Varying a minibinder against a 2'-5' RNA ligase family protein

The surface covered by this binder spanned a helix, short stretches of strand and the neighbouring loops of a 2'-5' RNA ligase family protein from Hyphomicrobiales. The binder was a helical miniprotein of 74 residues.

Target sequence: MYAITISASSRVQAFWEQVKRASAFERTSSIEALGYAPHLTLARFGEATPNSLLEAARSLQQTRAFSLTFDHIGYFDVNPIVLWLSPRPSQQLLDLHAELHEHVDPQLCDPHYLPSCWTPHLTTASSVDVAHRDKVMEFVSLPFEPLSLSFDAIDVVSWPPVRILSRMPLQQVET

Starting design: MTPAQRRAKRLRHKGDLALQEHGYYRRQAKSSPEAARKAEAARARMKALLKQMEEVGKTPDQFLKAYRRAIEKR

Backbone model:
Amino acid sequence: MYAITISASSRVQAFWEQVKRASAFERTSSIEALGYAPHLTLARFGEATPNSLLEAARSLQQTRAFSLTFDHIGYFDVNPIVLWLSPRPSQQLLDLHAELHEHVDPQLCDPHYLPSCWTPHLTTASSVDVAHRDKVMEFVSLPFEPLSLSFDAIDVVSWPPVRILSRMPLQQVET
Amino acid sequence: MTPAQRRAKRLRHKGDLALQEHGYYRRQAKSSPEAARKAEAARARMKALLKQMEEVGKTPDQFLKAYRRAIEKR
Repeated sequence: MYAITISASSRVQAFWEQVKRASAFERTSSIEALGYAPHLTLARFGEATPNSLLEAARSLQQTRAFSLTFDHIGYFDVNPIVLWLSPRPSQQLLDLHAELHEHVDPQLCDPHYLPSCWTPHLTTASSVDVAHRDKVMEFVSLPFEPLSLSFDAIDVVSWPPVRILSRMPLQQVET
Repeated sequence: MTPAQRRAKRLRHKGDLALQEHGYYRRQAKSSPEAARKAEAARARMKALLKQMEEVGKTPDQFLKAYRRAIEKR
């Protein structure tokens, strides 16, 4: 499988604390097992030509690094259940996502990542057994301390296992 | 790109933001009456934008279907 993501490399302790909390619903932490930085997936592919994905990522090379604030827990009510952190709405994130999707084949992309279908999310647990659904509903309702991450790279990855095929640092904000 | 195509693209950008806002506030609506109000306001903006997209007639069907599905959620 392939994905194009944005990832964060610094000041990530608060994220990993949230991964630990979410792993209470898993036998072992699915997100720690990836061996991969905190990330949001912009596009996901079952089959793709790696060079086409590298070209699509390069189209974003003028993107500046930016922050997102995550302020509540979401979930996908699927089997297994997926827990994630929800970002506050961000026009910068939506513009980046829309720009990427002008450069990828929509027939090859997982439909949940297409424009108008995409729910931005920062996954904290991907293998929650559906037997825990009622406890997950309680967990999602708990008070949540907002956290912020600075996203500083666009990655092209394959998995499993996670392999970074390309990492493109985002431009630094100079003023 | 024609004037109608430019207008349809601008409407899609507004629709996608309203869709994100709807989901974001709807997830918080049980614990926040303010989030419930903002979710309904975002849903109402989606309805108005969808009507405009249909009047312009240049929005691809996949987007219209997604917006209609989102409007059906409360």

All structures and outcomes were computed, and none was measured. Each trial was compared with the template, meaning the best design up to that point.

Trial 1 made the edit Arg27Ile in the binder's first helix, where the arginine hydrogen-bonded to the target's His72 and Ser86 and lay against Trp84. The variant ranked far lower and could not be placed reliably on the target. A short, nonpolar isoleucine probably lacked both the reach and the hydrogen-bond donors for this site.

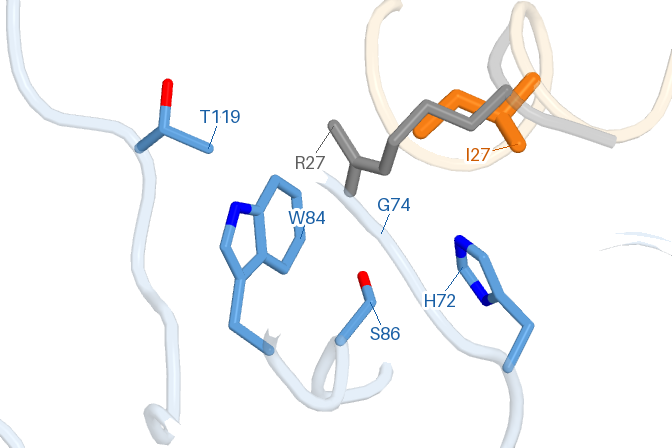
Arg27Ile, with the old side chain in gray, the new one in orange and target residues, including His72, Trp84 and Ser86, in blue. In every panel, a dashed line is a polar contact in that particular model; some don't hold up in repeat predictions, and the text doesn't count them.

Trial 2, Asp16Leu, replaced a first-helix aspartate that only grazed the target's Leu94, Pro115 and Ser116. The modelled interface improved, and the variant became the template. Leucine packed against Pro115 and Ser116, while binder Lys9 gained a salt bridge to target Glu99 and binder Leu17 met target Gln91. This largely nonpolar patch likely suited leucine better than a charge, which is costly to bury.

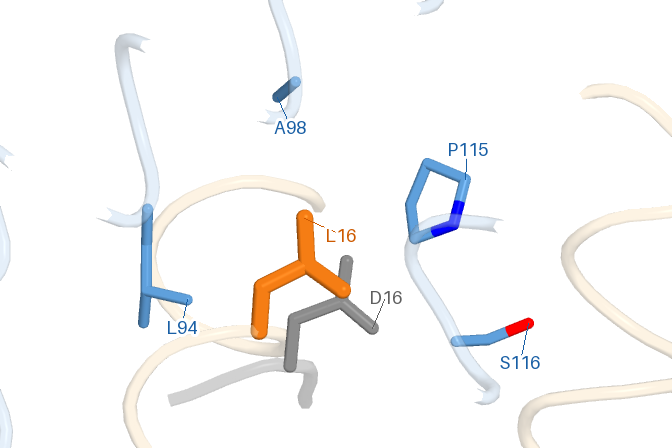
Asp16Leu beside target Leu94, Ala98, Pro115 and Ser116.

In trial 3, Gln62Arg changed a third-helix residue with no lasting target contact. This design ranked higher and was carried forward. The arginine reached target Pro106, and binder Ala66 and Tyr67 settled against target Ser116. The gain may have reflected the seating of this helix more than the arginine's own contact.

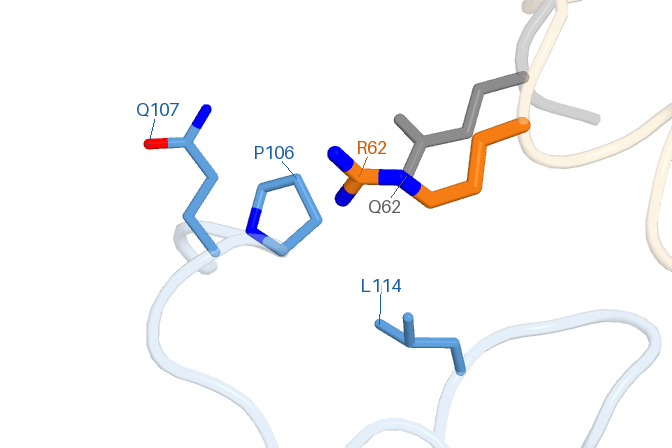
Gln62Arg with target Pro106, Gln107 and Leu114.

Trial 4 tested Gln20Leu in the first helix. The glutamine rested on the target's Pro89, Leu94 and Pro120 and hydrogen-bonded to the backbone of Ser90. The modelled interface deteriorated sharply, leaving the binder's position uncertain. Leucine is similar in size but cannot make that bond, which suggests that the polar tip mattered.

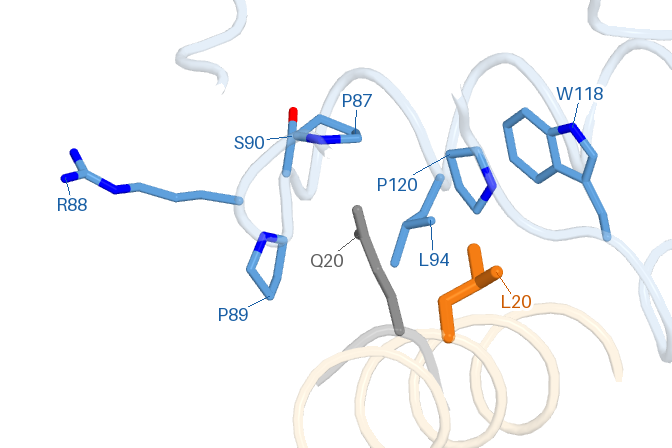
Gln20Leu among target Pro89, Ser90, Leu94 and Pro120.

Lys9Tyr, in trial 5, exchanged the first-helix lysine that paired with target Glu99. It ranked lower. Tyrosine hardly reached Glu99, and binder Gln20 lost its bond to the target backbone. A positive charge seemed the better match for this acidic part of the target helix.

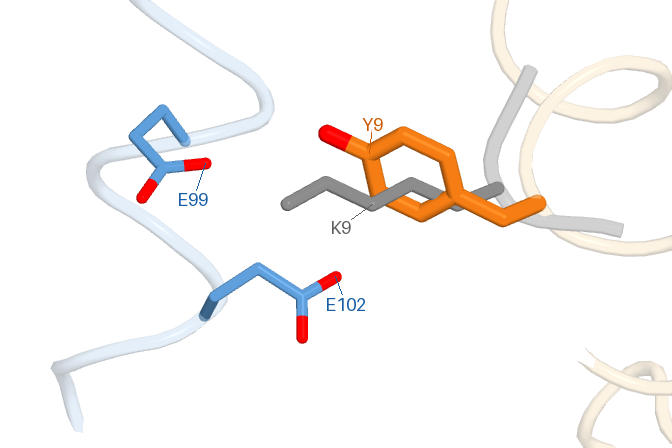
Lys9Tyr near target Glu99 and Glu102.

Trial 6 introduced Leu17Asn where the first helix lay on the target's Pro89, Gln91 and Leu94. The modelled interface deteriorated. Asparagine still touched Leu94 and hydrogen-bonded to Gln91, but the Pro89 contact disappeared, as did a bond from binder His13 to target Asp95. The new hydrogen bond apparently did not repay the lost packing.

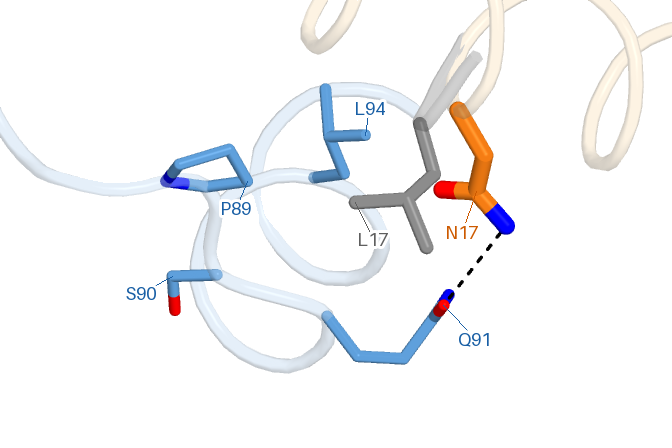
Leu17Asn with target Pro89, Gln91 and Leu94.

Trial 7 combined Ser31Ala + Ala66Asn. Ser31, in the first helix, had no stable partner on the target, while Ala66, in the third, touched target Ser116. The pair ranked higher, and both edits entered the template. Ala31 stayed clear of the interface, and Asn66 contacted target Ser116 and Cys117. Either that wider contact or alanine's preference for helices could have helped.

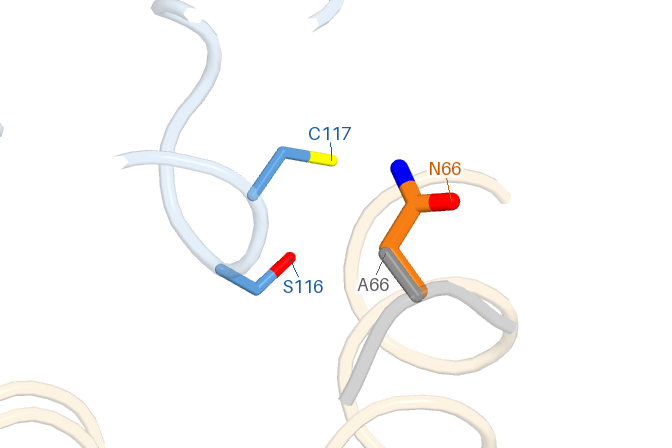
Ala66Asn beside target Ser116 and Cys117.

In trial 8, Arg27Tyr + Phe63Pro altered the arginine at target Trp84 and Ser86 and a third-helix phenylalanine lying on target Pro115 and Ser116. The result ranked far lower, with no dependable binding arrangement predicted. Tyrosine may have been a poor substitute for the flexible arginine, and proline may have disrupted its helix, but the effects were not separated.

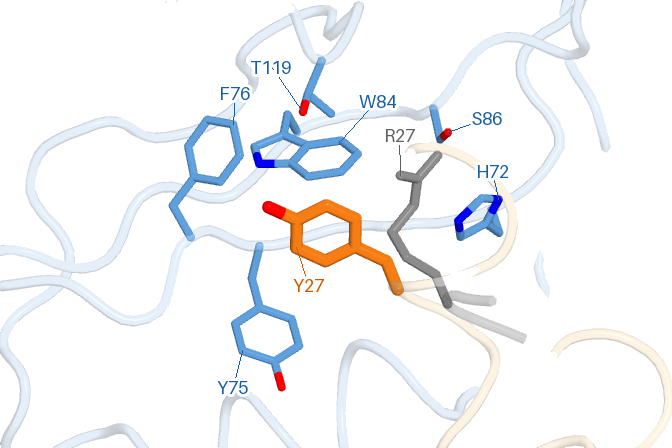
Arg27Tyr with target His72, Trp84 and Ser86.

Trial 9 was His13Arg + Arg62Gln. His13, in the first helix, hydrogen-bonded to target Asp95, made a backbone hydrogen bond with Gln91 and touched Ala98; Arg62 touched target Pro106. The ranking was essentially unchanged, so the template stayed. Arg13 formed salt bridges with target Asp95, Glu99 and Glu102, but binder Arg12 lost its own bridge to Glu102, and binder positions 16, 62 and 67 lost packing. Gains and losses may have cancelled.

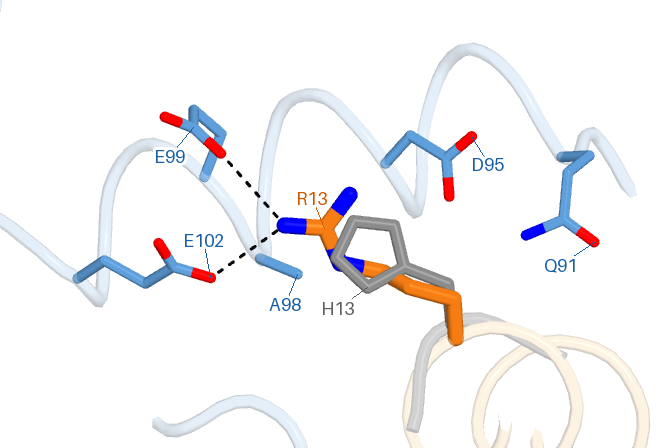
His13Arg facing target Gln91, Asp95, Glu99 and Glu102.

Leu17His + Gln20Trp followed in trial 10. Both original residues lay against target Pro89 and Leu94, with Leu17 also covering Ser90 and Gln91, and Gln20 bonding to the Ser90 backbone. The modelled interface deteriorated greatly. Tryptophan touched a broad patch, including target Pro87 and Leu93, but lacked the backbone bond, and histidine kept only Leu94. Binder His13 and Arg62 also lost contacts. Added bulk seemingly could not replace the original fit, though either edit could have been responsible.

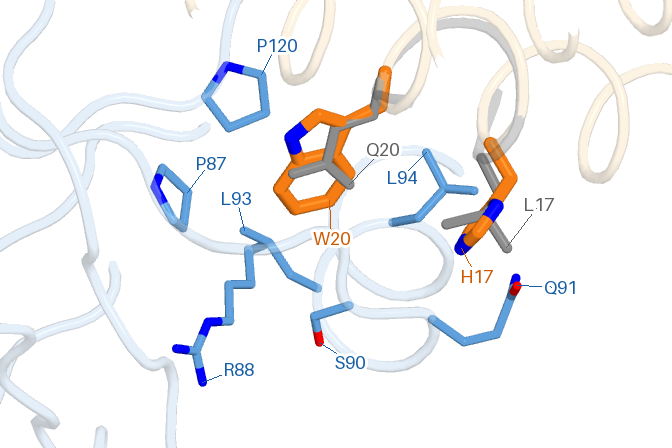
Leu17His + Gln20Trp among target Pro87, Ser90, Leu93, Leu94 and Pro120.

Trial 11, Leu17Gly + Glu21Gly, changed the same leucine and a glutamate one turn along that rested on target Pro89. The variant ranked far lower. Gly17 merely brushed target Leu94, Gly21 had no steady partner, and binder His13, Leu16 and Tyr24 each lost some packing. The glycines removed contact surface and probably loosened the helix too.

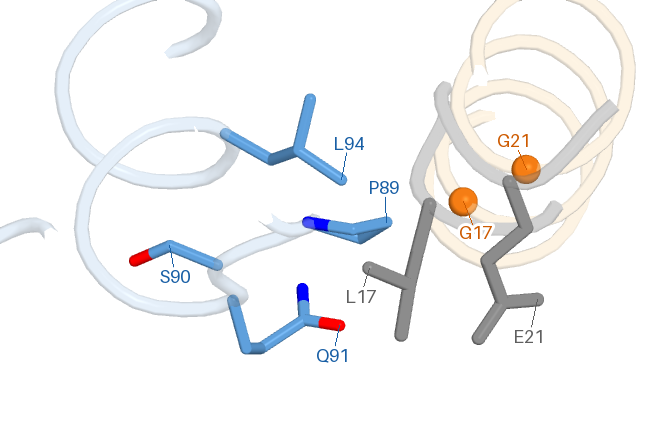
Leu17Gly + Glu21Gly with target Pro89, Ser90, Gln91 and Leu94.

Trial 12 paired Leu19Val + Asp61Pro. Leu19, in the first helix, touched target Ser116, whereas Asp61, in the third, made no consistent target contact. The modelled interface improved, and both edits were kept. Valine still met Ser116, proline stayed off the target, and binder Phe63 and Tyr67 lost contact with Ser116. These contacts did not explain the gain.

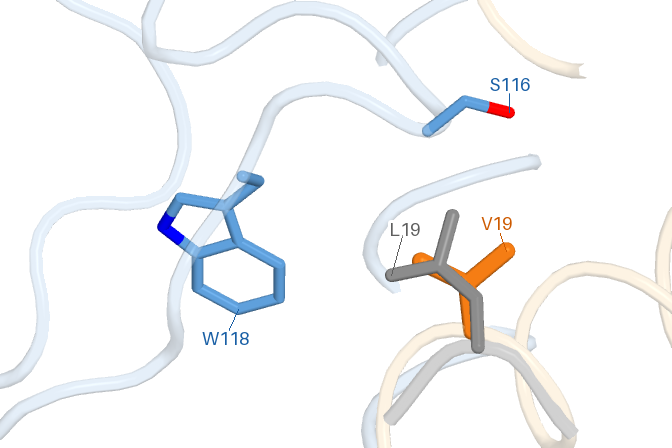
Leu19Val beside target Ser116 and Trp118.

In trial 13, His13Gln + Glu21Leu replaced the histidine at target Gln91, Asp95 and Ala98 and the glutamate on target Pro89. This design ranked lower. Leu21 preserved the Pro89 contact, but Gln13 only skimmed Gln91 and Asp95, and binder Lys9 and Arg12 lost their salt bridges. A looser fit along the target helix was a plausible cause, although neither edit was tested alone.

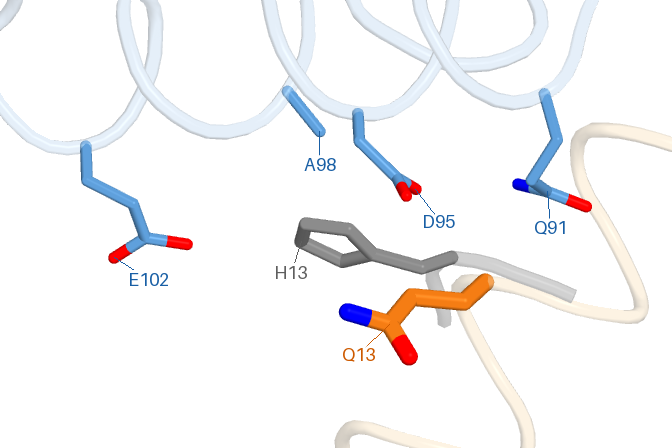
His13Gln with target Gln91, Asp95, Ala98 and Glu102.

Trial 14 made the single edit Arg62Ala, at the residue touching target Pro106. The modelled interface held about level, and the template was retained. Alanine had no persistent target contact, suggesting that the Pro106 contact contributed little in this template, despite the earlier gain from arginine.

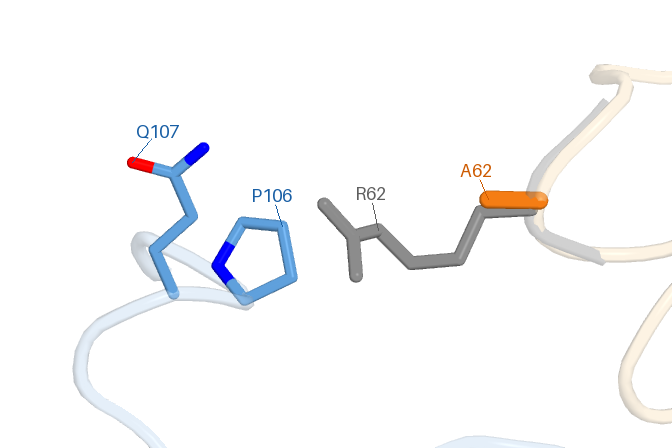
Arg62Ala near target Pro106 and Gln107.

Trial 15 tested Leu16Lys + Tyr24Trp in the first helix. Leu16 covered the target's Leu94, Ala98, Pro115 and Ser116. Tyr24 hydrogen-bonded to target Asp71 and nestled against His72, Pro87, Arg88 and Pro89. The variant ranked far lower and yielded no trustworthy placement. Lysine probably brought charge into a nonpolar patch, while the larger tryptophan lacked tyrosine's hydroxyl; either might have sufficed.

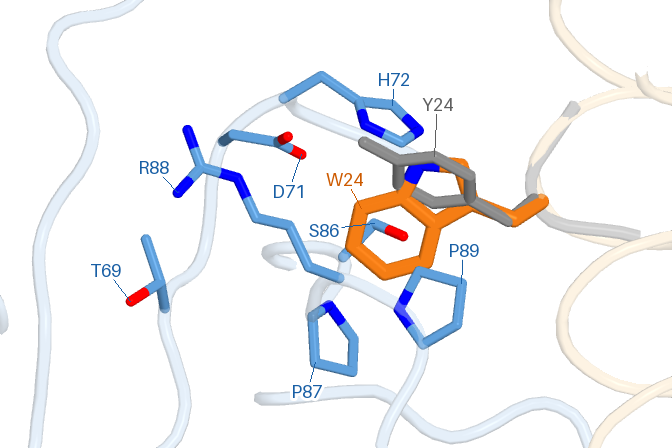
Tyr24Trp, laid onto the template's pose, with target Asp71, His72, Pro87, Arg88 and Pro89.

The best design overall was the template from trial 12, carrying Asp16Leu + Leu19Val + Ser31Ala + Asp61Pro + Gln62Arg + Ala66Asn. It ranked far higher than the start, and its interface was predicted with confidence.

Final design: MTPAQRRAKRLRHKGLLAVQEHGYYRRQAKASPEAARKAEAARARMKALLKQMEEVGKTPPRFLKNYRRAIEKR

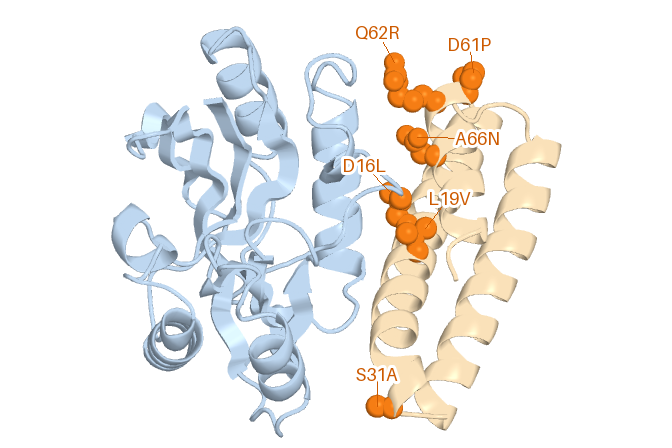
The final complex, with the target in pale blue, the binder in pale orange and the side chains that differ from the start as orange spheres.

Against this target, the predictions favored an interface carried by the binder's first helix. At one end, Lys9 and Arg12 offered positive charge to target Glu99 and Glu102, and His13 hydrogen-bonded to target Asp95. In the middle, nonpolar Leu16 and Leu17 covered the surface around target Leu94 and Pro89, while Gln20 supplied a polar tip to the backbone of target Ser90. Farther along, Tyr24 and Arg27 combined packing with hydrogen bonds to target Asp71 and Ser86. The third helix added loop contacts through Phe63 and Asn66, and position 62 tolerated alanine. The predictions disfavored purely nonpolar replacements for Gln20 or Arg27, loss of the charge at position 9, charge at 16 and a small polar residue at 17. On the less certain evidence of paired edits, they also argued against glycine or proline at helical contact positions and tryptophan at 20 or 24.